Designing a minibinder against ribosomal protein L29

How can a small protein grip a surface that is both greasy and positively charged? That was the problem posed by this largely helical site on 50S ribosomal protein L29 from Bacillaceae, where aromatic and aliphatic side chains lay among arginines, histidines and a lysine. A partner had to cover the nonpolar surface without leaving charged groups buried and unpaired.

The target sequence was: MKHNLSLMEQNTLSRLRREEQSLQLQLDSLGRRLHFLRRIKQTYSDRHTHDHYQKKMGDVLREMQHLHRKLMMNRSKQEAISGAEPVKEEA

The starting 72-residue minibinder was: MTEEEIKKRQKEFYFNQIFEFLTYITGYDEEEVYRVLTKAFKDVEFKDPEEAFAFFPKMVKLFKKLKKKKKK

The predicted pose of the binder on its target:
Amino acid sequence: MKHNLSLMEQNTLSRLRREEQSLQLQLDSLGRRLHFLRRIKQTYSDRHTHDHYQKKMGDVLREMQHLHRKLMMNRSKQEAISGAEPVKEEA
Amino acid sequence: MTEEEIKKRQKEFYFNQIFEFLTYITGYDEEEVYRVLTKAFKDVEFKDPEEAFAFFPKMVKLFKKLKKKKKK
């Protein structure tokens, strides 16, 4: 894909790419937290601990979903400006 | 990032997860949990998340002993 970007479009793309990196780092951090919360919930059968950590997992999942939507919007904005295929992170 | 910075961030992450858990289950003041956990964590390295998780039962046992002493 050839670049025909104005200076304004180049500046916007640069900002979007920095935001994308920040969102990805936050999602990675929440993923690690979710893993630990899941392990605590599975290991400690005390009713109060289990329910407490189940609630915490729900909160983390909702935040991850929110950030993931922001990431998808960000990548869509980048594609709209550059016409280039977004960078993909295959799981 | 350097290997040392990565290890430091990982240790901080594990510390925070254990700290949050211990504060919840013990009901101890956060400053006291932080002080005791910091001491216990000083000489510990974890190569992966499972080693860190195995540390949780040890800390639970320690804090249960401390809770009993404080009630006396």

All structures and binding outcomes here were computed, and none was measured. A script chose the mutations, making each trial on the best design so far. At the outset, the binder met the target through its first and third helices.

Trial 1. The mutations p.Phe13Ile and p.Phe21Leu replaced two rings in the binder's first helix. Phe13 had rested against the target's Arg32, Arg33 and Phe36, and Phe21 against its Ile40, Tyr44 and Tyr53. Together they were predicted to destabilize the complex, and were dropped. No reliable pose emerged. Smaller aliphatic side chains may have covered these surfaces poorly, though neither mutation could be blamed individually.

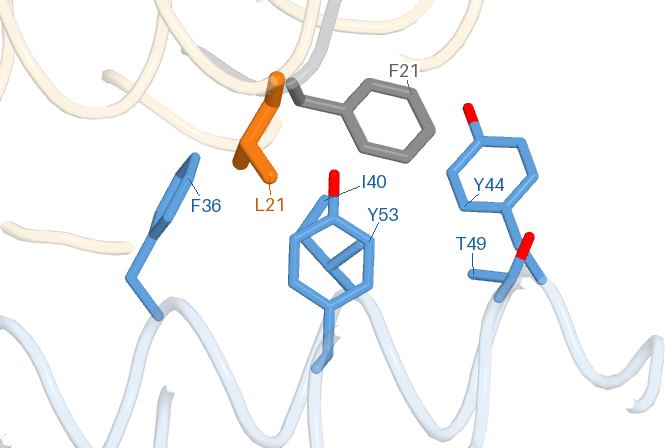
The p.Phe21Leu site with target Phe36, Ile40, Tyr44 and Tyr53, showing the old side chain in gray, the new in orange and target residues in blue. These views use one predicted model apiece and draw its polar contacts as dashes; the description keeps to bonds found in a majority of the models.

Trial 2. In the third helix, p.Glu50Ile removed a carboxylate that had formed a salt bridge with the target's Arg39. Destabilization of the complex was predicted, so Glu50 stayed. The variant could not be placed with confidence, but isoleucine cannot pair with an arginine's charge, making loss of that bridge the likely cost.

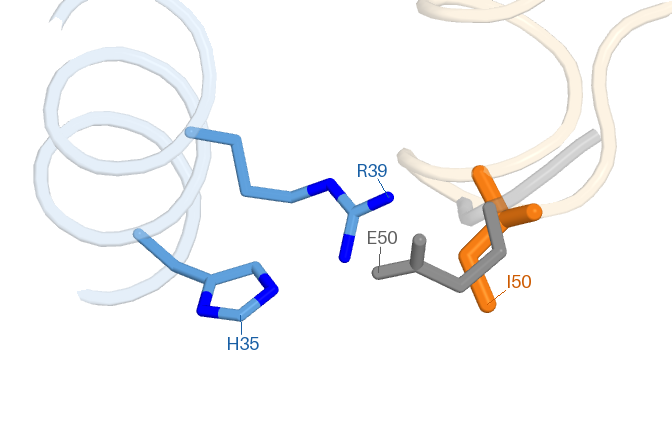
The p.Glu50Ile site with target His35 and Arg39.

Trial 3. Next came p.Phe13Met, p.Tyr24Lys and p.Ile25Phe. Phe13 had lain against target Arg32, Arg33 and Phe36. Tyr24 had hydrogen-bonded to the target's His48 backbone and touched Thr49 and His52, while Ile25 only grazed Thr49. Predicted stability was essentially unchanged, and the starting design was retained. Met13 kept only Arg33 and Lys24 only His52, whereas Phe25 spread across His48, Thr49, His52 and Tyr53. Binder Gln10 gained a hydrogen bond to target Ser29, but Gln17 and Glu20 lost their polar links to target Arg33. Gains and losses perhaps cancelled.

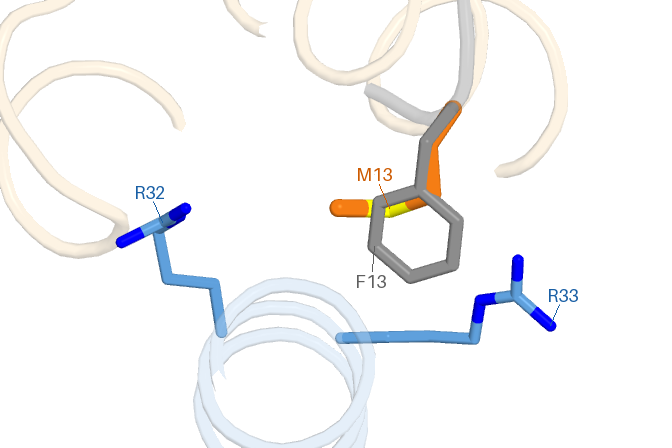
The p.Phe13Met site with target Arg32 and Arg33, the old binder laid onto the new pose.

Trial 4. The pair p.Glu20Leu and p.Tyr24Val made the first helix less polar. Glu20 had formed salt bridges with target Arg33 and Lys56, and Tyr24 had engaged target His48, Thr49 and His52. This combination was predicted to destabilize the complex and was set aside. Its pose was uncertain, but neither new side chain could supply the former polar bonds, which plausibly mattered.

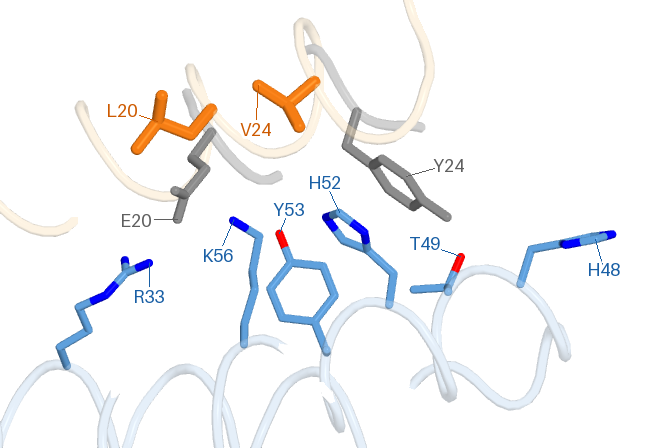
The p.Glu20Leu and p.Tyr24Val sites with target Arg33, His48, His52 and Lys56, the variant laid onto the earlier pose.

Trial 5. With p.Ile25Phe and p.Pro49Ala, two marginal contacts were altered: Ile25 had brushed target Thr49, and Pro49 target Phe36. The pair was predicted to stabilize the complex and became the best design so far. Phe25 now reached the target's Tyr44, and Ala49 settled against its Phe36. A larger ring and a small, helix-friendly residue may each have improved the fit, but their contributions were not separated.

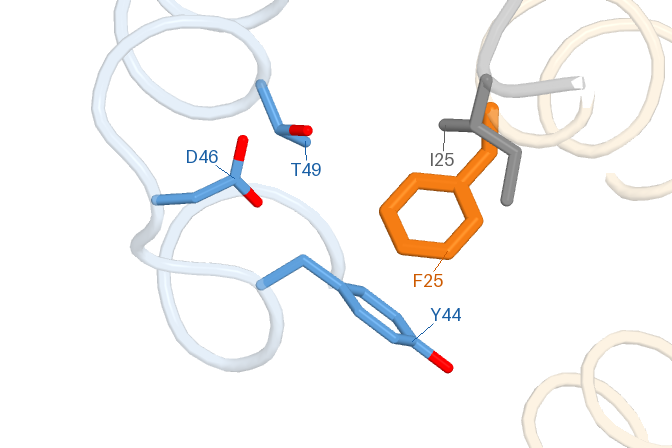
The p.Ile25Phe site with target Tyr44, Asp46 and Thr49.

Trial 6. Both p.Glu20Asp and p.Phe53Leu trimmed a side chain. Glu20 had paired with target Arg33 and Lys56, while Phe53 had covered target Phe36, Arg39, Ile40 and Thr43. The prediction was a destabilized complex, and neither was kept. No dependable pose was found. Aspartate preserved the charge but might have lacked the reach, and leucine might have left a gap.

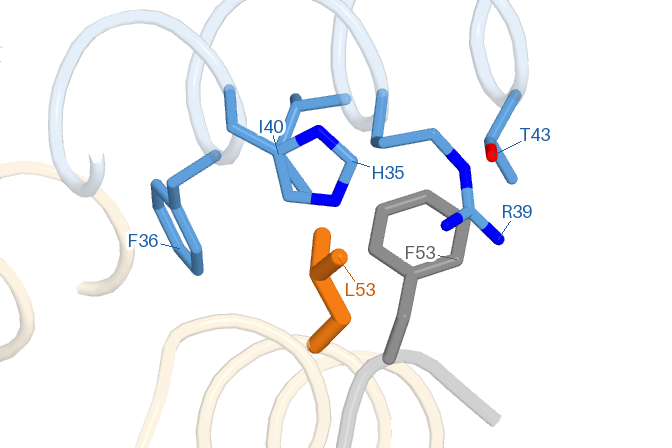
The p.Phe53Leu site with target Phe36, Arg39, Ile40 and Thr43.

Trial 7. Here p.Glu20Lys reversed the charge facing target Arg33 and Lys56, and p.Ala49Ile enlarged a residue touching target Phe36. They were predicted to destabilize the complex severely and were discarded. With the pose unresolved, charge repulsion at binder position 20 and crowding at position 49 were both possible explanations.

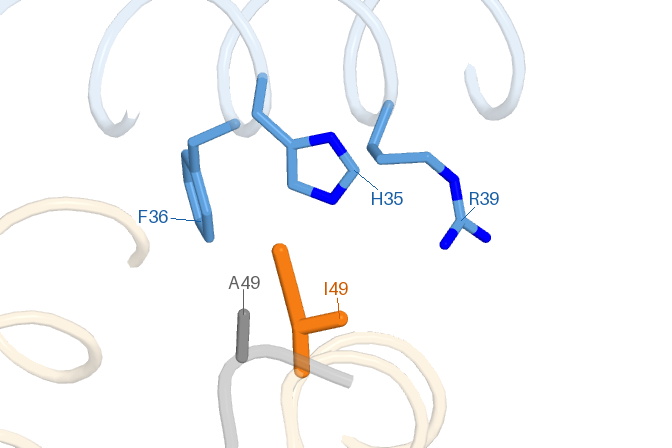
The p.Ala49Ile site with target His35, Phe36 and Arg39.

Trial 8. The mutations p.Phe13Ile and p.Tyr14Gln replaced adjacent aromatic residues. Both had touched target Phe36, and Phe13 also Arg32 and Arg33. A large destabilization of the complex was predicted, leaving the best design so far in place. The binder had no trustworthy pose; removing both rings probably stripped too much cover from the target's Phe36.

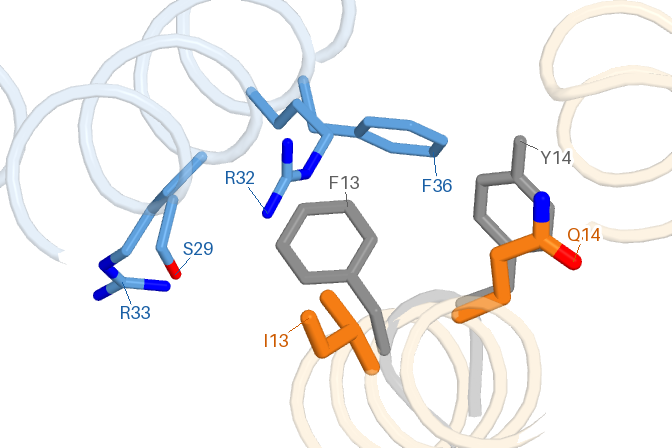
The p.Phe13Ile and p.Tyr14Gln sites with target Arg32, Arg33 and Phe36, the variant laid onto the earlier pose.

Trial 9. Alone, p.Gln17Glu turned an amide into a carboxylate. Gln17 had hydrogen-bonded to target Arg33 and leaned on Phe36. This mutation was predicted to stabilize the complex greatly and was carried forward. Glu17 formed a salt bridge with the target's Lys56 and lay against its Phe36 and Leu37. The binder's N-terminal end also gained contacts with target Ser22, Leu25 and Gln26, although Glu20 lost its bridge to target Arg33 and Tyr24 its bond to target His48. Adding negative charge beside a basic surface, with almost no change in size, was the likely benefit.

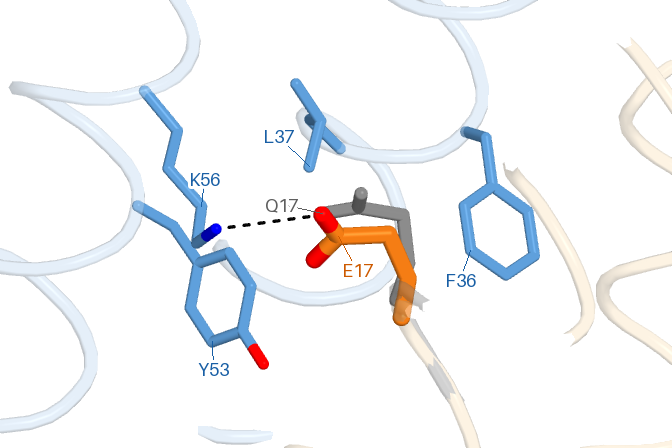
The p.Gln17Glu site with target Phe36, Leu37, Tyr53 and Lys56, the old binder laid onto the new pose.

Trial 10. This trial combined p.Ile6Val, p.Phe25Met and p.Pro57Leu. In the current model, Ile6 had touched target Leu25 and Gln26, Phe25 had touched His48 and His52, and Pro57 had skimmed Tyr44. Strong stabilization of the complex was predicted, and all three were adopted. Val6 retained target Leu25, Met25 met Thr49 and His52, and Leu57 only grazed Thr43 and Tyr44. These contacts did not explain so large a gain. Methionine's flexibility or the removal of a proline from the third helix may have helped.

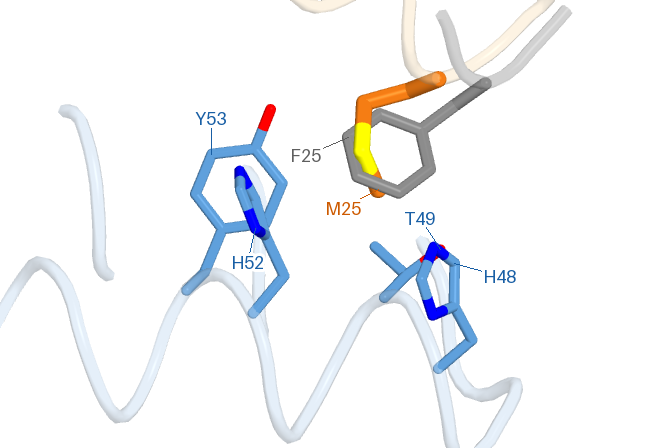
The p.Phe25Met site with target His48, Thr49, His52 and Tyr53.

Trial 11. In the third helix, p.Phe56Tyr added a hydroxyl to a ring contacting target Phe36, Ile40 and Tyr44, and p.Leu57Phe enlarged a residue at the fringe of Thr43 and Tyr44. The two were predicted to destabilize the complex and were not retained. Both kept their partners, but binder Ile18 lost target Phe36 and binder Phe21 lost target Ile40. The added bulk may have disturbed neighbouring packing.

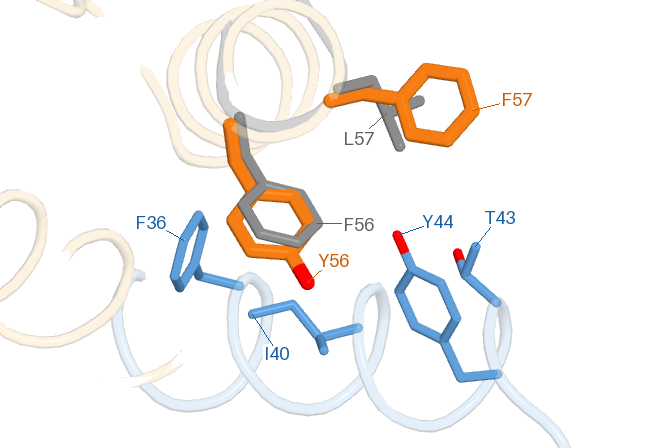
The p.Phe56Tyr and p.Leu57Phe sites with target Phe36, Ile40, Thr43 and Tyr44.

Trial 12. The single mutation p.Phe13Tyr altered a ring that by now touched target Arg33, Phe36 and Leu37. It was predicted neither to stabilize nor to destabilize the complex appreciably, so Phe13 remained. Tyr13 contacted only Arg33, and binder Glu17 lost target Leu37. Apparently those particular nonpolar contacts were dispensable here.

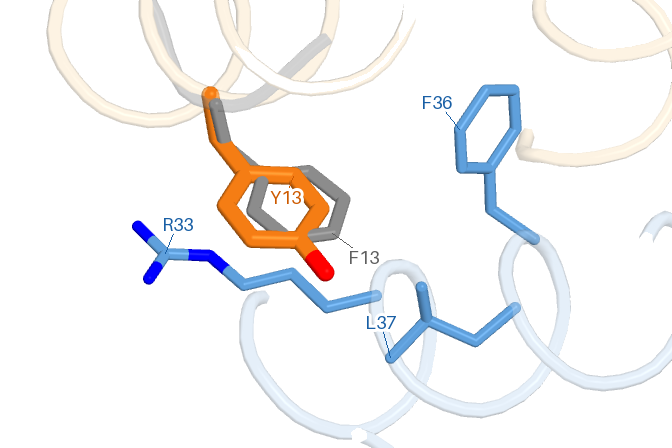
The p.Phe13Tyr site with target Arg33, Phe36 and Leu37.

Trial 13. With p.Val6Ile and p.Met25Ile, both positions returned to their starting residues. Val6 had touched target Leu25, and Met25 target Thr49 and His52. The predicted stability of the complex hardly moved, and the best design so far stood. Ile6 regained target Gln26, while Ile25 kept only His52. Both sites seemed tolerant, hinting that Leu57 had mattered in trial 10, although it was never tested alone.

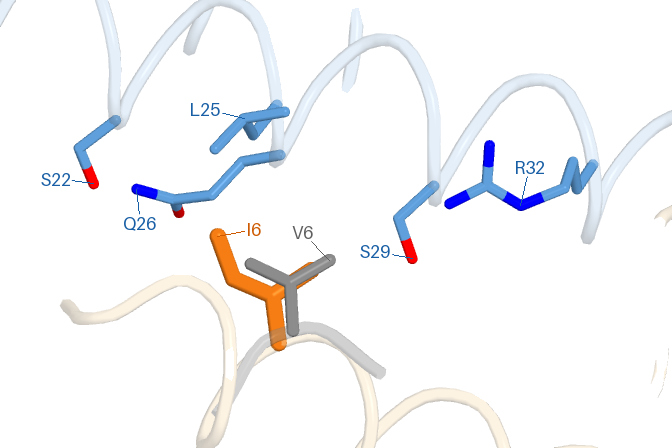
The p.Val6Ile site with target Ser22, Leu25, Gln26 and Ser29.

Trial 14. Together, p.Ile18Phe and p.Phe21Leu moved a ring along the first helix. Ile18 had contacted target Phe36, and Phe21 target Ile40, Tyr44 and Tyr53. The exchange was predicted to destabilize the complex markedly and was rejected. Phe18 still touched Phe36, but Leu21 no longer reached Tyr44, and binder Phe56 lost target Phe36. New contacts, including a hydrogen bond from binder Glu17 to target Tyr53, evidently did not compensate. The central packing probably depended on where each ring sat.

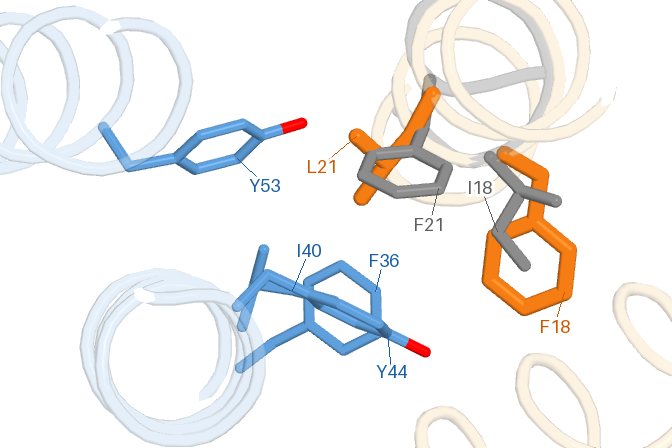
The p.Ile18Phe and p.Phe21Leu sites with target Phe36, Ile40, Tyr44 and Tyr53.

Trial 15. The mutations p.Ala49Leu and p.Phe56Met changed the third helix. Ala49 had nestled against target Arg32, His35 and Phe36, and Phe56 against Phe36, Ile40 and Tyr44. The complex was predicted to be greatly destabilized, and neither was adopted. Leu49 lost Arg32, Met56 lost Tyr44, and binder Glu50 lost a hydrogen bond to target His35. Leucine may have wedged the helices apart, or methionine may have been a poor substitute for the ring.

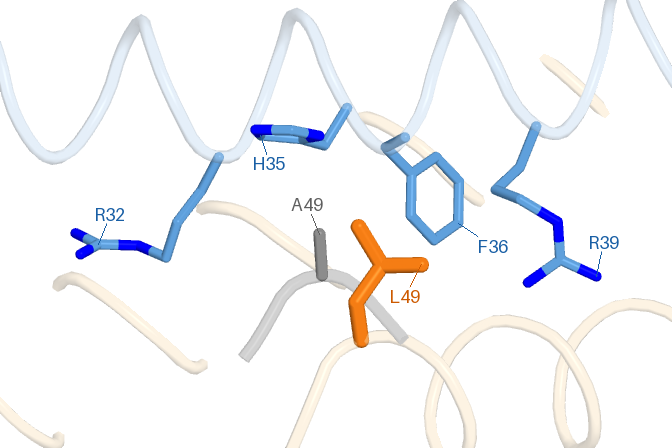
The p.Ala49Leu site with target Arg32, His35, Phe36 and Arg39.

Trial 16. This trial brought together p.Arg9Ser, p.Phe13Tyr and p.Asp48Phe. Arg9 had scarcely touched target Arg33, the loop residue Asp48 had grazed target Arg32, and Phe13 had contacted target Arg33, Phe36 and Leu37. No clear change in stability was predicted, and none was kept. Ser9 hydrogen-bonded to Arg33, Tyr13 again touched only Arg33, and Phe48 found no lasting partner. These peripheral changes seemingly added little.

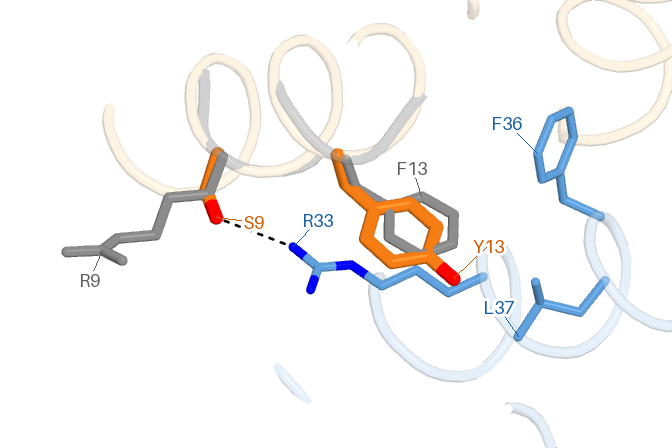
The p.Arg9Ser and p.Phe13Tyr sites with target Arg33, Phe36 and Leu37.

The best design overall came from trial 10 and carried p.Ile6Val, p.Gln17Glu, p.Ile25Met, p.Pro49Ala and p.Pro57Leu. Its interface was modelled confidently, and it was predicted to form a far more stable complex than the starting design.

Its sequence was: MTEEEVKKRQKEFYFNEIFEFLTYMTGYDEEEVYRVLTKAFKDVEFKDAEEAFAFFLKMVKLFKKLKKKKKK

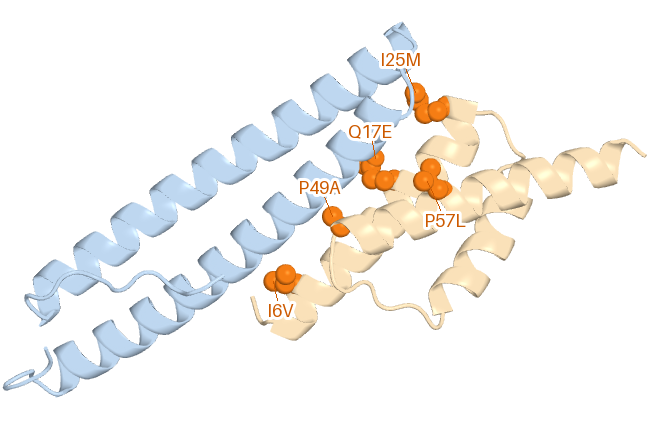
The whole final complex, with the target in pale blue, the binder in pale orange and side chains differing from the start as orange spheres.

So what did this target want? The predictions favored a nonpolar centre covering its Phe36, Ile40 and Tyr44, built from binder Phe21, Phe53 and Phe56, with Tyr14 and Ile18 alongside. Around that centre they favored glutamates: binder Glu17 and Glu20 facing target Lys56, and Glu50 facing target Arg39 and His35. The evidence was cleanest for Glu17 and Glu50, each tested by a single mutation. Binder position 49 did best with a small alanine, and the leading design had no proline there or at 57. Positions 6 and 25 accepted different nonpolar residues, and 13 accepted phenylalanine or tyrosine.

The predictions argued against removing the acidic groups, shortening or reversing the charge at binder position 20, swapping central rings for aliphatic chains, placing isoleucine at 13, or adding bulk at 18, 49, 56 and 57. Most of those warnings came from combined mutations, so they were firmer about the overall pattern than about any one residue.